The target is a lipocalin-like domain-containing protein from Chitinophaga, possibly a single domain of it.

Target sequence: MKITKLLAGALCLALFATACKKEDQGTLGPIAGQWKATYQVTTATFQGQIIRDTTNILVEGDYVAFRESDTVYVVDHGQAAEVNFYRINGRSIVISPNPSCTGAGSDDFRIDYIHAGEMSFSEPQIIVVHGVTTRATVATIFKK

Starting nanobody, numbered sequentially along the chain: EVQLVESGGGLVQAGGSLRLSCVASGITVSDAILAWYRQPPGNERDWVATIHGGATSYADSVKGRFTVSRDNAKNTLYLQMNSLEPEDTATYYCWDVKRNIWGQGTLVTVSS

Predicted complex (target, then binder):
């Protein structure tokens, strides 16, 4: 019900997005600033078809603030700000509460793009489509 | 010259509490990114907690038991350790993250 209904709408939107298919090879813009996570796009291939689902994840008051000195401040579900550290290497970003950006609690993402007002980080995930375990990519869209 | 000096370590029974201090000179604690690390005997240094401004972060193993704080008037960083376990036995260090300056460490031993 939920995924099938959204996928019908998402397939129409995916045709516009996937028609370009050409990835942006340009230079990443500056990451500094305060960003809100707004929605996630889950993309998978199931039985030869591209499935795309969009989920609104915006929570008023939640944000990530990237600052100088390789720090990022995270407010999640109204909790007090947590200090984290980040390291960018090419199109990869590691975010960790550990200043060395290693060990338990570290998260790795692919940087799809960073533009002045919008950026996208993605990671692989496993989802279930009609009872079948399927590999997917989940992209989180951040806006200023 | 920047210096960090830890104190307050000692022997404590499991379930007990201890407060460590890290006195800074040559820097202003309120402006710094400061962290506590610990090195268990025969093991590598492990991250414990970080503070910068009003924001803090903790390793999962110490969340809910340890609290990092600072006293700006005394230019001192604190680590309040409650509900101590034998696994908390280590030499504890404070670290200025940006300047890469470590204190000498203070030994905490938690007995069963």

All structures here are computed, and every statement about binding is a prediction from those models rather than a measurement.

The first candidate mutates the nanobody's serine 57 to asparagine in CDR2 and lysine 98 to asparagine in CDR3. Neither original residue has assignable contacts, because the starting design cannot be docked reliably. The pair seems to enhance predicted affinity and becomes the baseline. Asn57 rests against target Glu82 and Val83, hydrogen bonding to Asn84 and the Val83 backbone, while the nanobody's Asn98 only grazes target Ser69. These contacts suggest that position 57 matters more, although neither mutation is tested alone.

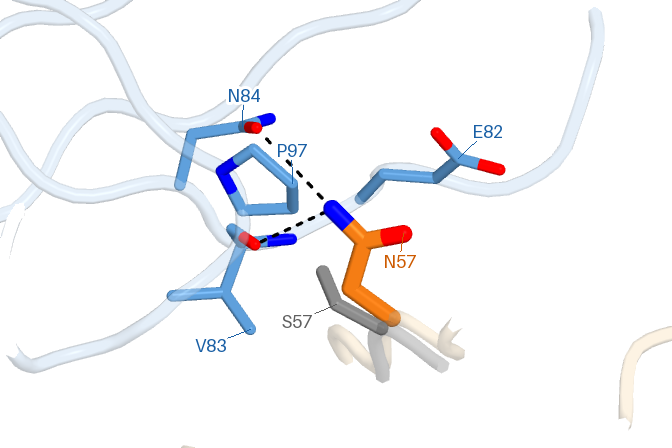
Serine 57 to asparagine near target Glu82, Val83, Asn84 and Pro97, with the old side chain gray, the new one orange and target residues blue. These views use one predicted model apiece and draw its polar contacts as dashes; some don't hold up in repeat predictions, and the text doesn't count them.

The next candidate changes glycine 54 to glutamine, at a CDR2 position that just brushes target Ala81. In the model this is likely a wash, and the baseline stands. Gln54 is equally peripheral, so its amide apparently finds no partner.

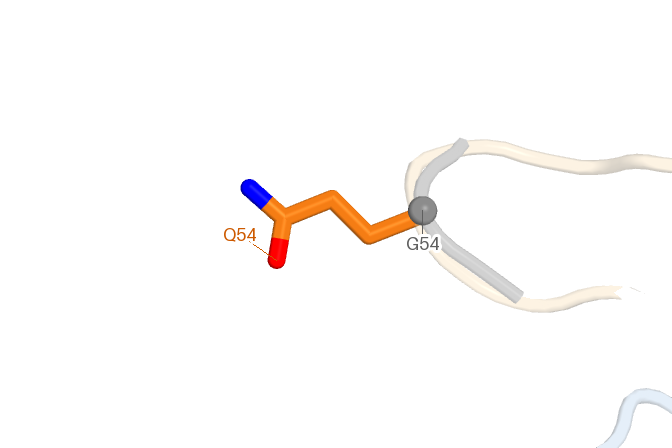
Glycine 54 to glutamine, with no target residue close enough to be drawn.

Threonine 50 to phenylalanine is paired with threonine 56 to valine, both in CDR2. Thr50 lies against target Val83 and Phe85, and Thr56 forms backbone-to-backbone hydrogen bonds with target Ala81 and Val83. Following these mutations, the target is predicted to be bound far worse than by the baseline. No dependable pose remains. The phenyl ring may crowd a snug site, or losing the hydroxyl at 56 may unsettle the backbone pairing.

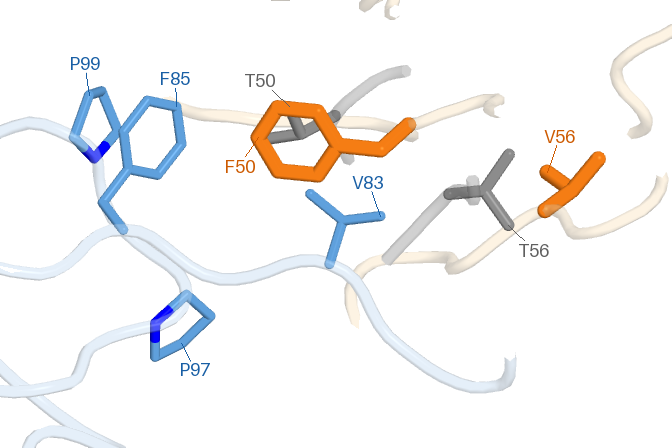
Threonine 50 to phenylalanine and threonine 56 to valine, with target Val83, Phe85, Pro97 and Pro99.

Another candidate combines threonine 56 to serine with asparagine 57 to tryptophan, altering the residue paired with the target backbone and the one bonded to target Val83 and Asn84. The computed outcome is a large loss of binding, with no reliable placement. An indole probably cannot reproduce the compact amide's hydrogen bonds, and serine favors an extended backbone less than threonine does.

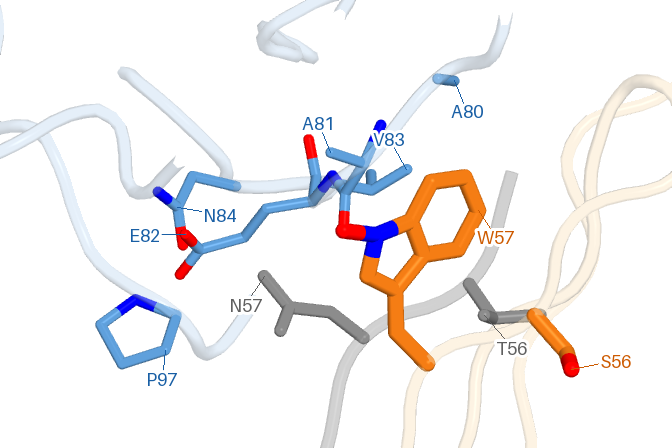
Threonine 56 to serine and asparagine 57 to tryptophan, with target Ala80 through Asn84 and Pro97.

Isoleucine 33 to glutamate, in CDR1, accompanies threonine 56 to isoleucine. Ile33 leans on target Phe85, while Thr56 holds the backbone pairing. The combination seems to diminish predicted affinity sharply, and the model settles on no pose. Placing a carboxylate against an aromatic face is plausibly costly, though position 56 may share the blame.

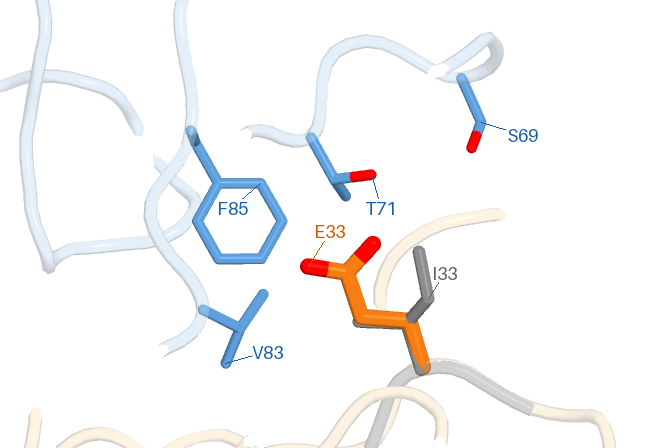
Isoleucine 33 to glutamate, laid onto the earlier design's pose, with target Ser69, Thr71, Val83 and Phe85.

A single CDR3 mutation takes valine 97 to arginine. The valine contacts only target Pro99. This is likely a large improvement in modelled binding, and it becomes the baseline. Arg97 forms a salt bridge with target Asp70, lies along Phe85 and hydrogen bonds to the Pro99 backbone. Its length and polar tip appear to engage partners that valine cannot.

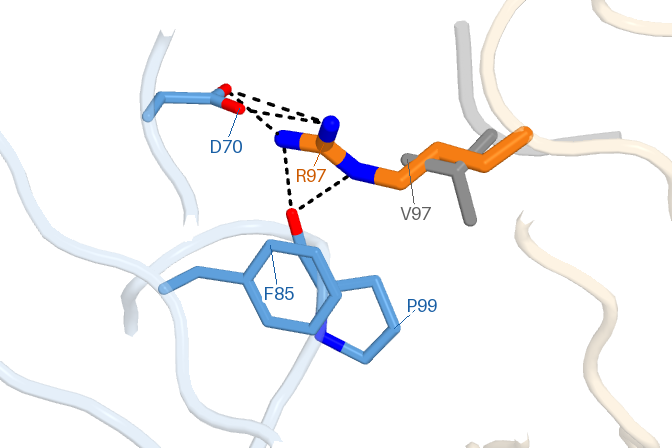
Valine 97 to arginine, with target Asp70, Phe85 and Pro99.

In CDR2, histidine 52 to leucine is combined with asparagine 57 to serine. His52 hydrogen bonds to target Tyr73, and Asn57 now touches target Pro97 in addition to its earlier partners. Following these mutations, binding is expected to be much weaker than the baseline's. Leu52 nestles against target Thr71, Tyr73 and Val83, with a backbone hydrogen bond to Tyr73. Ser57 bonds to the Val83 and Pro97 backbones but loses Glu82 and Asn84. The added hydrophobic contact apparently does not compensate for giving up the imidazole and the amide.

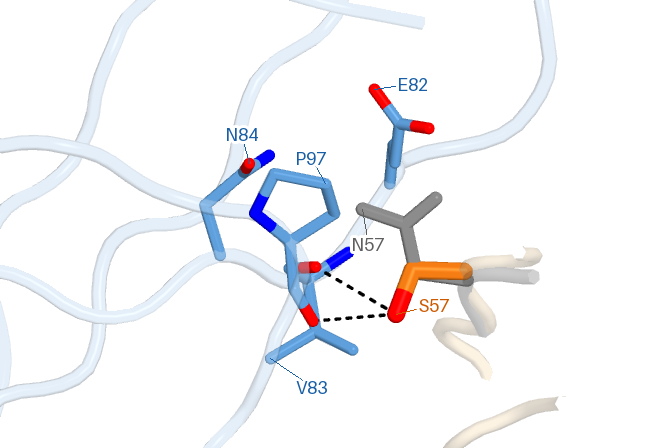
Asparagine 57 to serine, with target Glu82, Val83, Asn84 and Pro97.

Asparagine 57 to glutamine lengthens that same side chain, which bonds to target Asn84 and the Val83 backbone. The predicted outcome is a loss of binding, and the baseline is kept. Gln57 still reaches Asn84 and touches Val83 and Pro97, but the backbone hydrogen bond and the Glu82 contact disappear. The site therefore seems to need an amide at asparagine's exact reach.

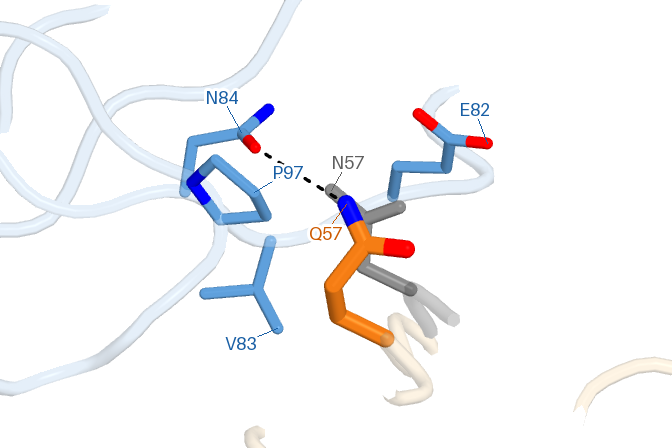
Asparagine 57 to glutamine, with target Glu82, Val83, Asn84 and Pro97.

Alanine 35 to threonine alters a CDR1 residue with no consistent target contact. It seems to leave predicted affinity intact and is not carried forward. Thr35 meets target Pro99 while the nanobody's Trp95 loses touch with it, so one contact may simply replace another.

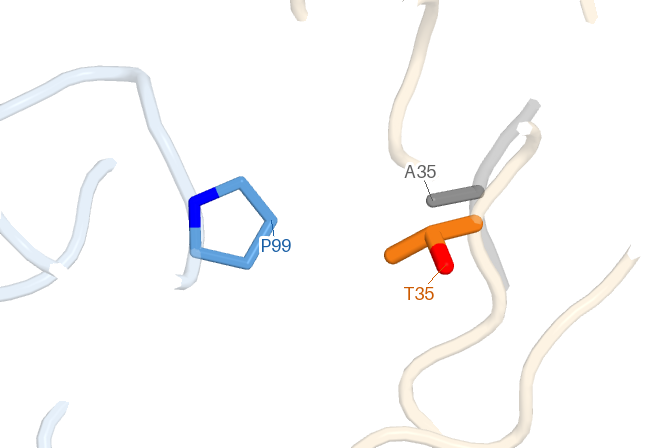
Alanine 35 to threonine, with target Pro99.

Threonine 50 to glutamine and threonine 56 to arginine put long polar side chains at the contact with target Val83 and Phe85 and at the backbone pairing. By prediction this is likely a major setback, leaving no credible pose. Glutamine may fit poorly on the hydrophobic patch, but its effect cannot be separated from the arginine's.

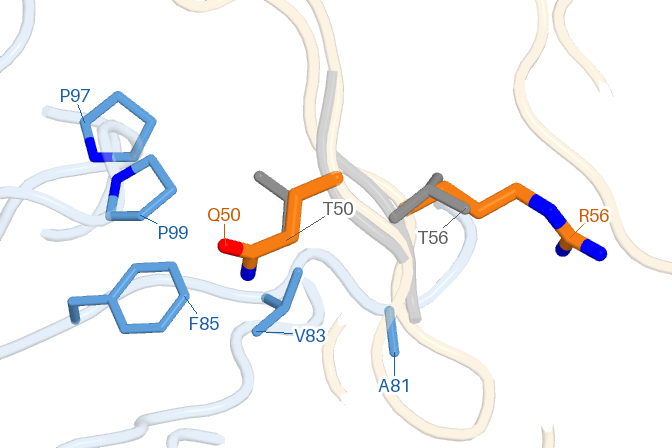
Threonine 50 to glutamine and threonine 56 to arginine, laid onto the earlier design's pose, with target Ala81, Val83, Phe85, Pro97 and Pro99.

Threonine 50 to lysine comes with asparagine 57 to serine, replacing residues that cover target Phe85 and Asn84, respectively, and share Val83. Following these mutations, the target is predicted to be held far less well, and no clear docking emerges. Burying a charge while removing the amide is a plausible explanation.

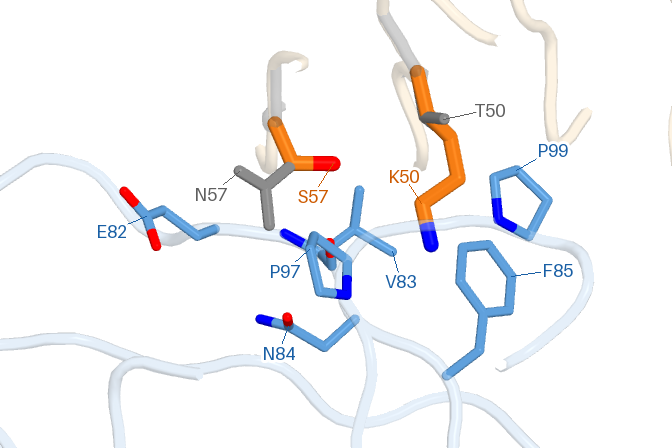
Threonine 50 to lysine and asparagine 57 to serine, laid onto the earlier design's pose, with target Glu82 through Phe85, Pro97 and Pro99.

In CDR3, arginine 97 to tyrosine is joined by asparagine 98 to arginine. Arg97 engages target Asp70, Phe85 and Pro99, whereas the nanobody's Asn98 has no stable partner. The computed outcome is a gain in binding, and this candidate becomes the baseline. Tyr97 hydrogen bonds to Asp70 and packs against it, Phe85 and Pro99. Arg98 forms salt bridges with target Glu68 and Asp70. The two probably divide the work, with the ring covering nonpolar surface and the relocated charge addressing the acidic patch.

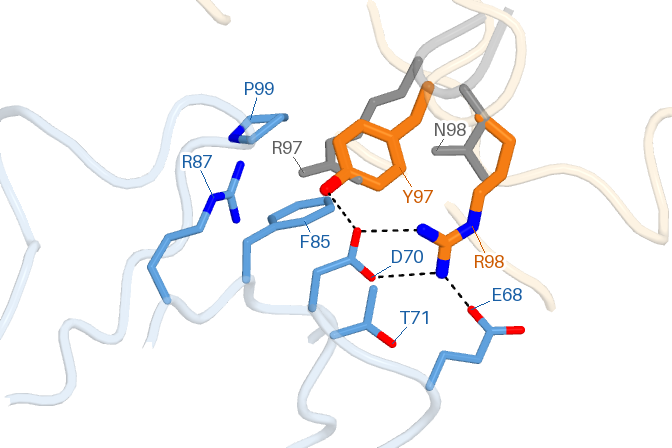
Arginine 97 to tyrosine and asparagine 98 to arginine, with target Glu68, Asp70, Thr71, Phe85, Arg87 and Pro99.

Glycine 54 to isoleucine and alanine 55 to arginine enlarge adjacent CDR2 residues. Gly54 skims target Ala81, and Ala55 sits against target Tyr73, Ala81 and Val83. The pair seems to diminish predicted affinity greatly. Both new residues keep the same partners, but the nanobody's His52 no longer packs against Tyr73. That hardly explains so large an effect, and crowding or loop strain may contribute.

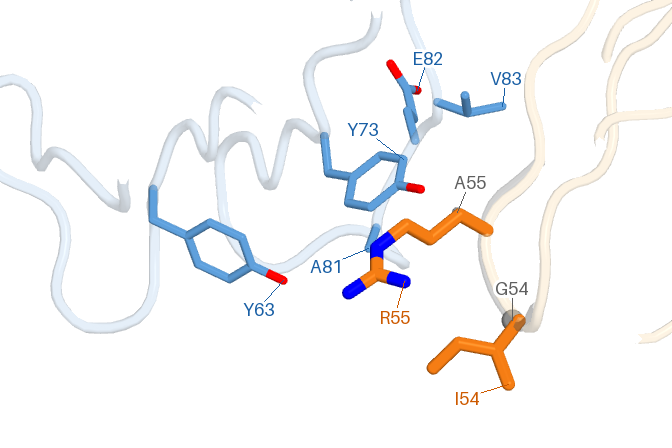
Glycine 54 to isoleucine and alanine 55 to arginine, with target Tyr63, Tyr73, Ala81, Glu82 and Val83.

Threonine 50 to methionine is tried with tryptophan 95 to leucine in CDR3. Thr50 contacts target Val83 and Phe85, and Trp95 contacts target Pro99. This is likely a severe setback for modelled binding, and the pose becomes uncertain. Methionine may be too long despite being hydrophobic, and leucine lacks an aromatic face to offer the proline.

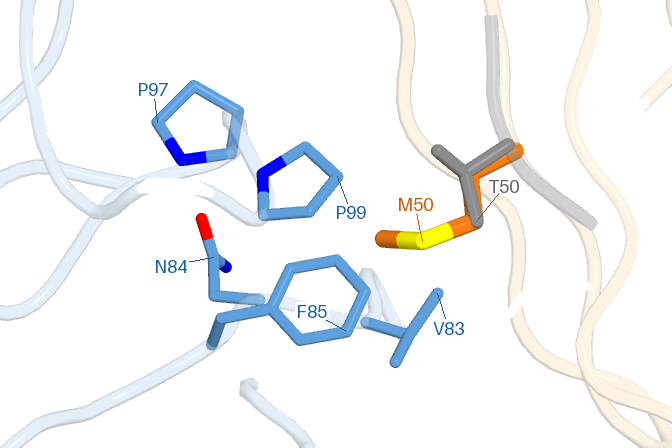
Threonine 50 to methionine, with target Val83, Asn84, Phe85, Pro97 and Pro99.

Tyrosine 97 to isoleucine and arginine 98 to lysine replace the residues bonded to target Asp70 and, through Arg98, Glu68. Following these mutations, the target is expected to be bound far worse than by the baseline. Ile97 retains Phe85 and Pro99 but loses Asp70, and Lys98 merely grazes target Ser69. The nanobody's Trp95 also leaves Pro99, while its His52 gains a backbone hydrogen bond to target Tyr73. Losing the acidic patch is the probable cause, suggesting that positive charge alone is insufficient.

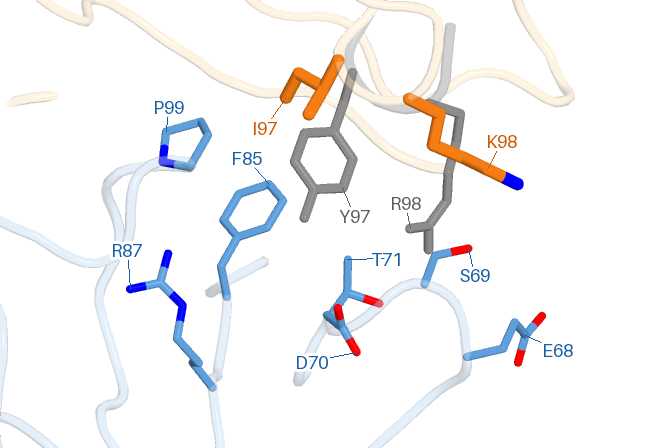
Tyrosine 97 to isoleucine and arginine 98 to lysine, with target Glu68, Ser69, Asp70, Thr71, Phe85, Arg87 and Pro99.

The best design overall carries serine 57 to asparagine, valine 97 to tyrosine and lysine 98 to arginine. It has a confidently modelled interface and is predicted to bind far better than the start.

Final sequence: EVQLVESGGGLVQAGGSLRLSCVASGITVSDAILAWYRQPPGNERDWVATIHGGATNYADSVKGRFTVSRDNAKNTLYLQMNSLEPEDTATYYCWDYRRNIWGQGTLVTVSS

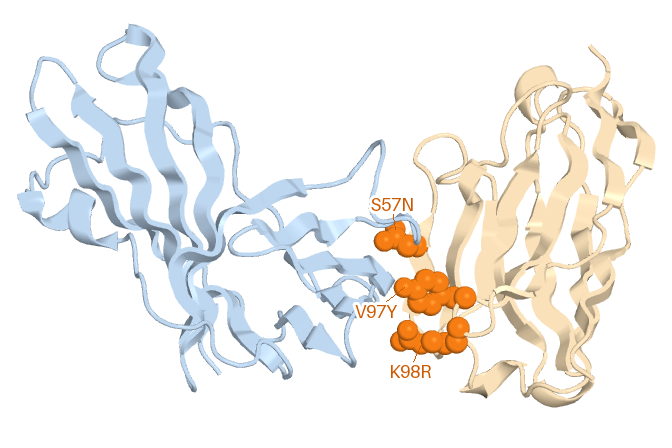
The final complex, with the target pale blue, the nanobody pale orange and side chains that differ from the start as orange spheres.

Against this target, the predictions favor a CDR2 that pairs with the backbone of target Ala81 and Val83 through Thr56, with Asn57 bonding to target Val83 and Asn84. Compact Thr50 and Ala55, along with Ile33 and His52, cover the target surface formed by Tyr73, Val83 and Phe85. Framework Trp47 lies on the target's Pro97 to Pro99 loop, and Trp95 also meets Pro99. In CDR3, the models prefer a large side chain with a polar tip at 97, spanning target Phe85 and Asp70, ideally tyrosine beside an Arg98 that reaches target Glu68 and Asp70.

The predictions disfavor changing the length of Asn57 or giving up the acidic contacts. They also argue against bulk or charge at positions 33, 50 and 55 and against replacing His52, Thr56 or Trp95, although that evidence comes only from paired mutations. Threonine at 35 and glutamine at 54 appear tolerated but add no predicted benefit.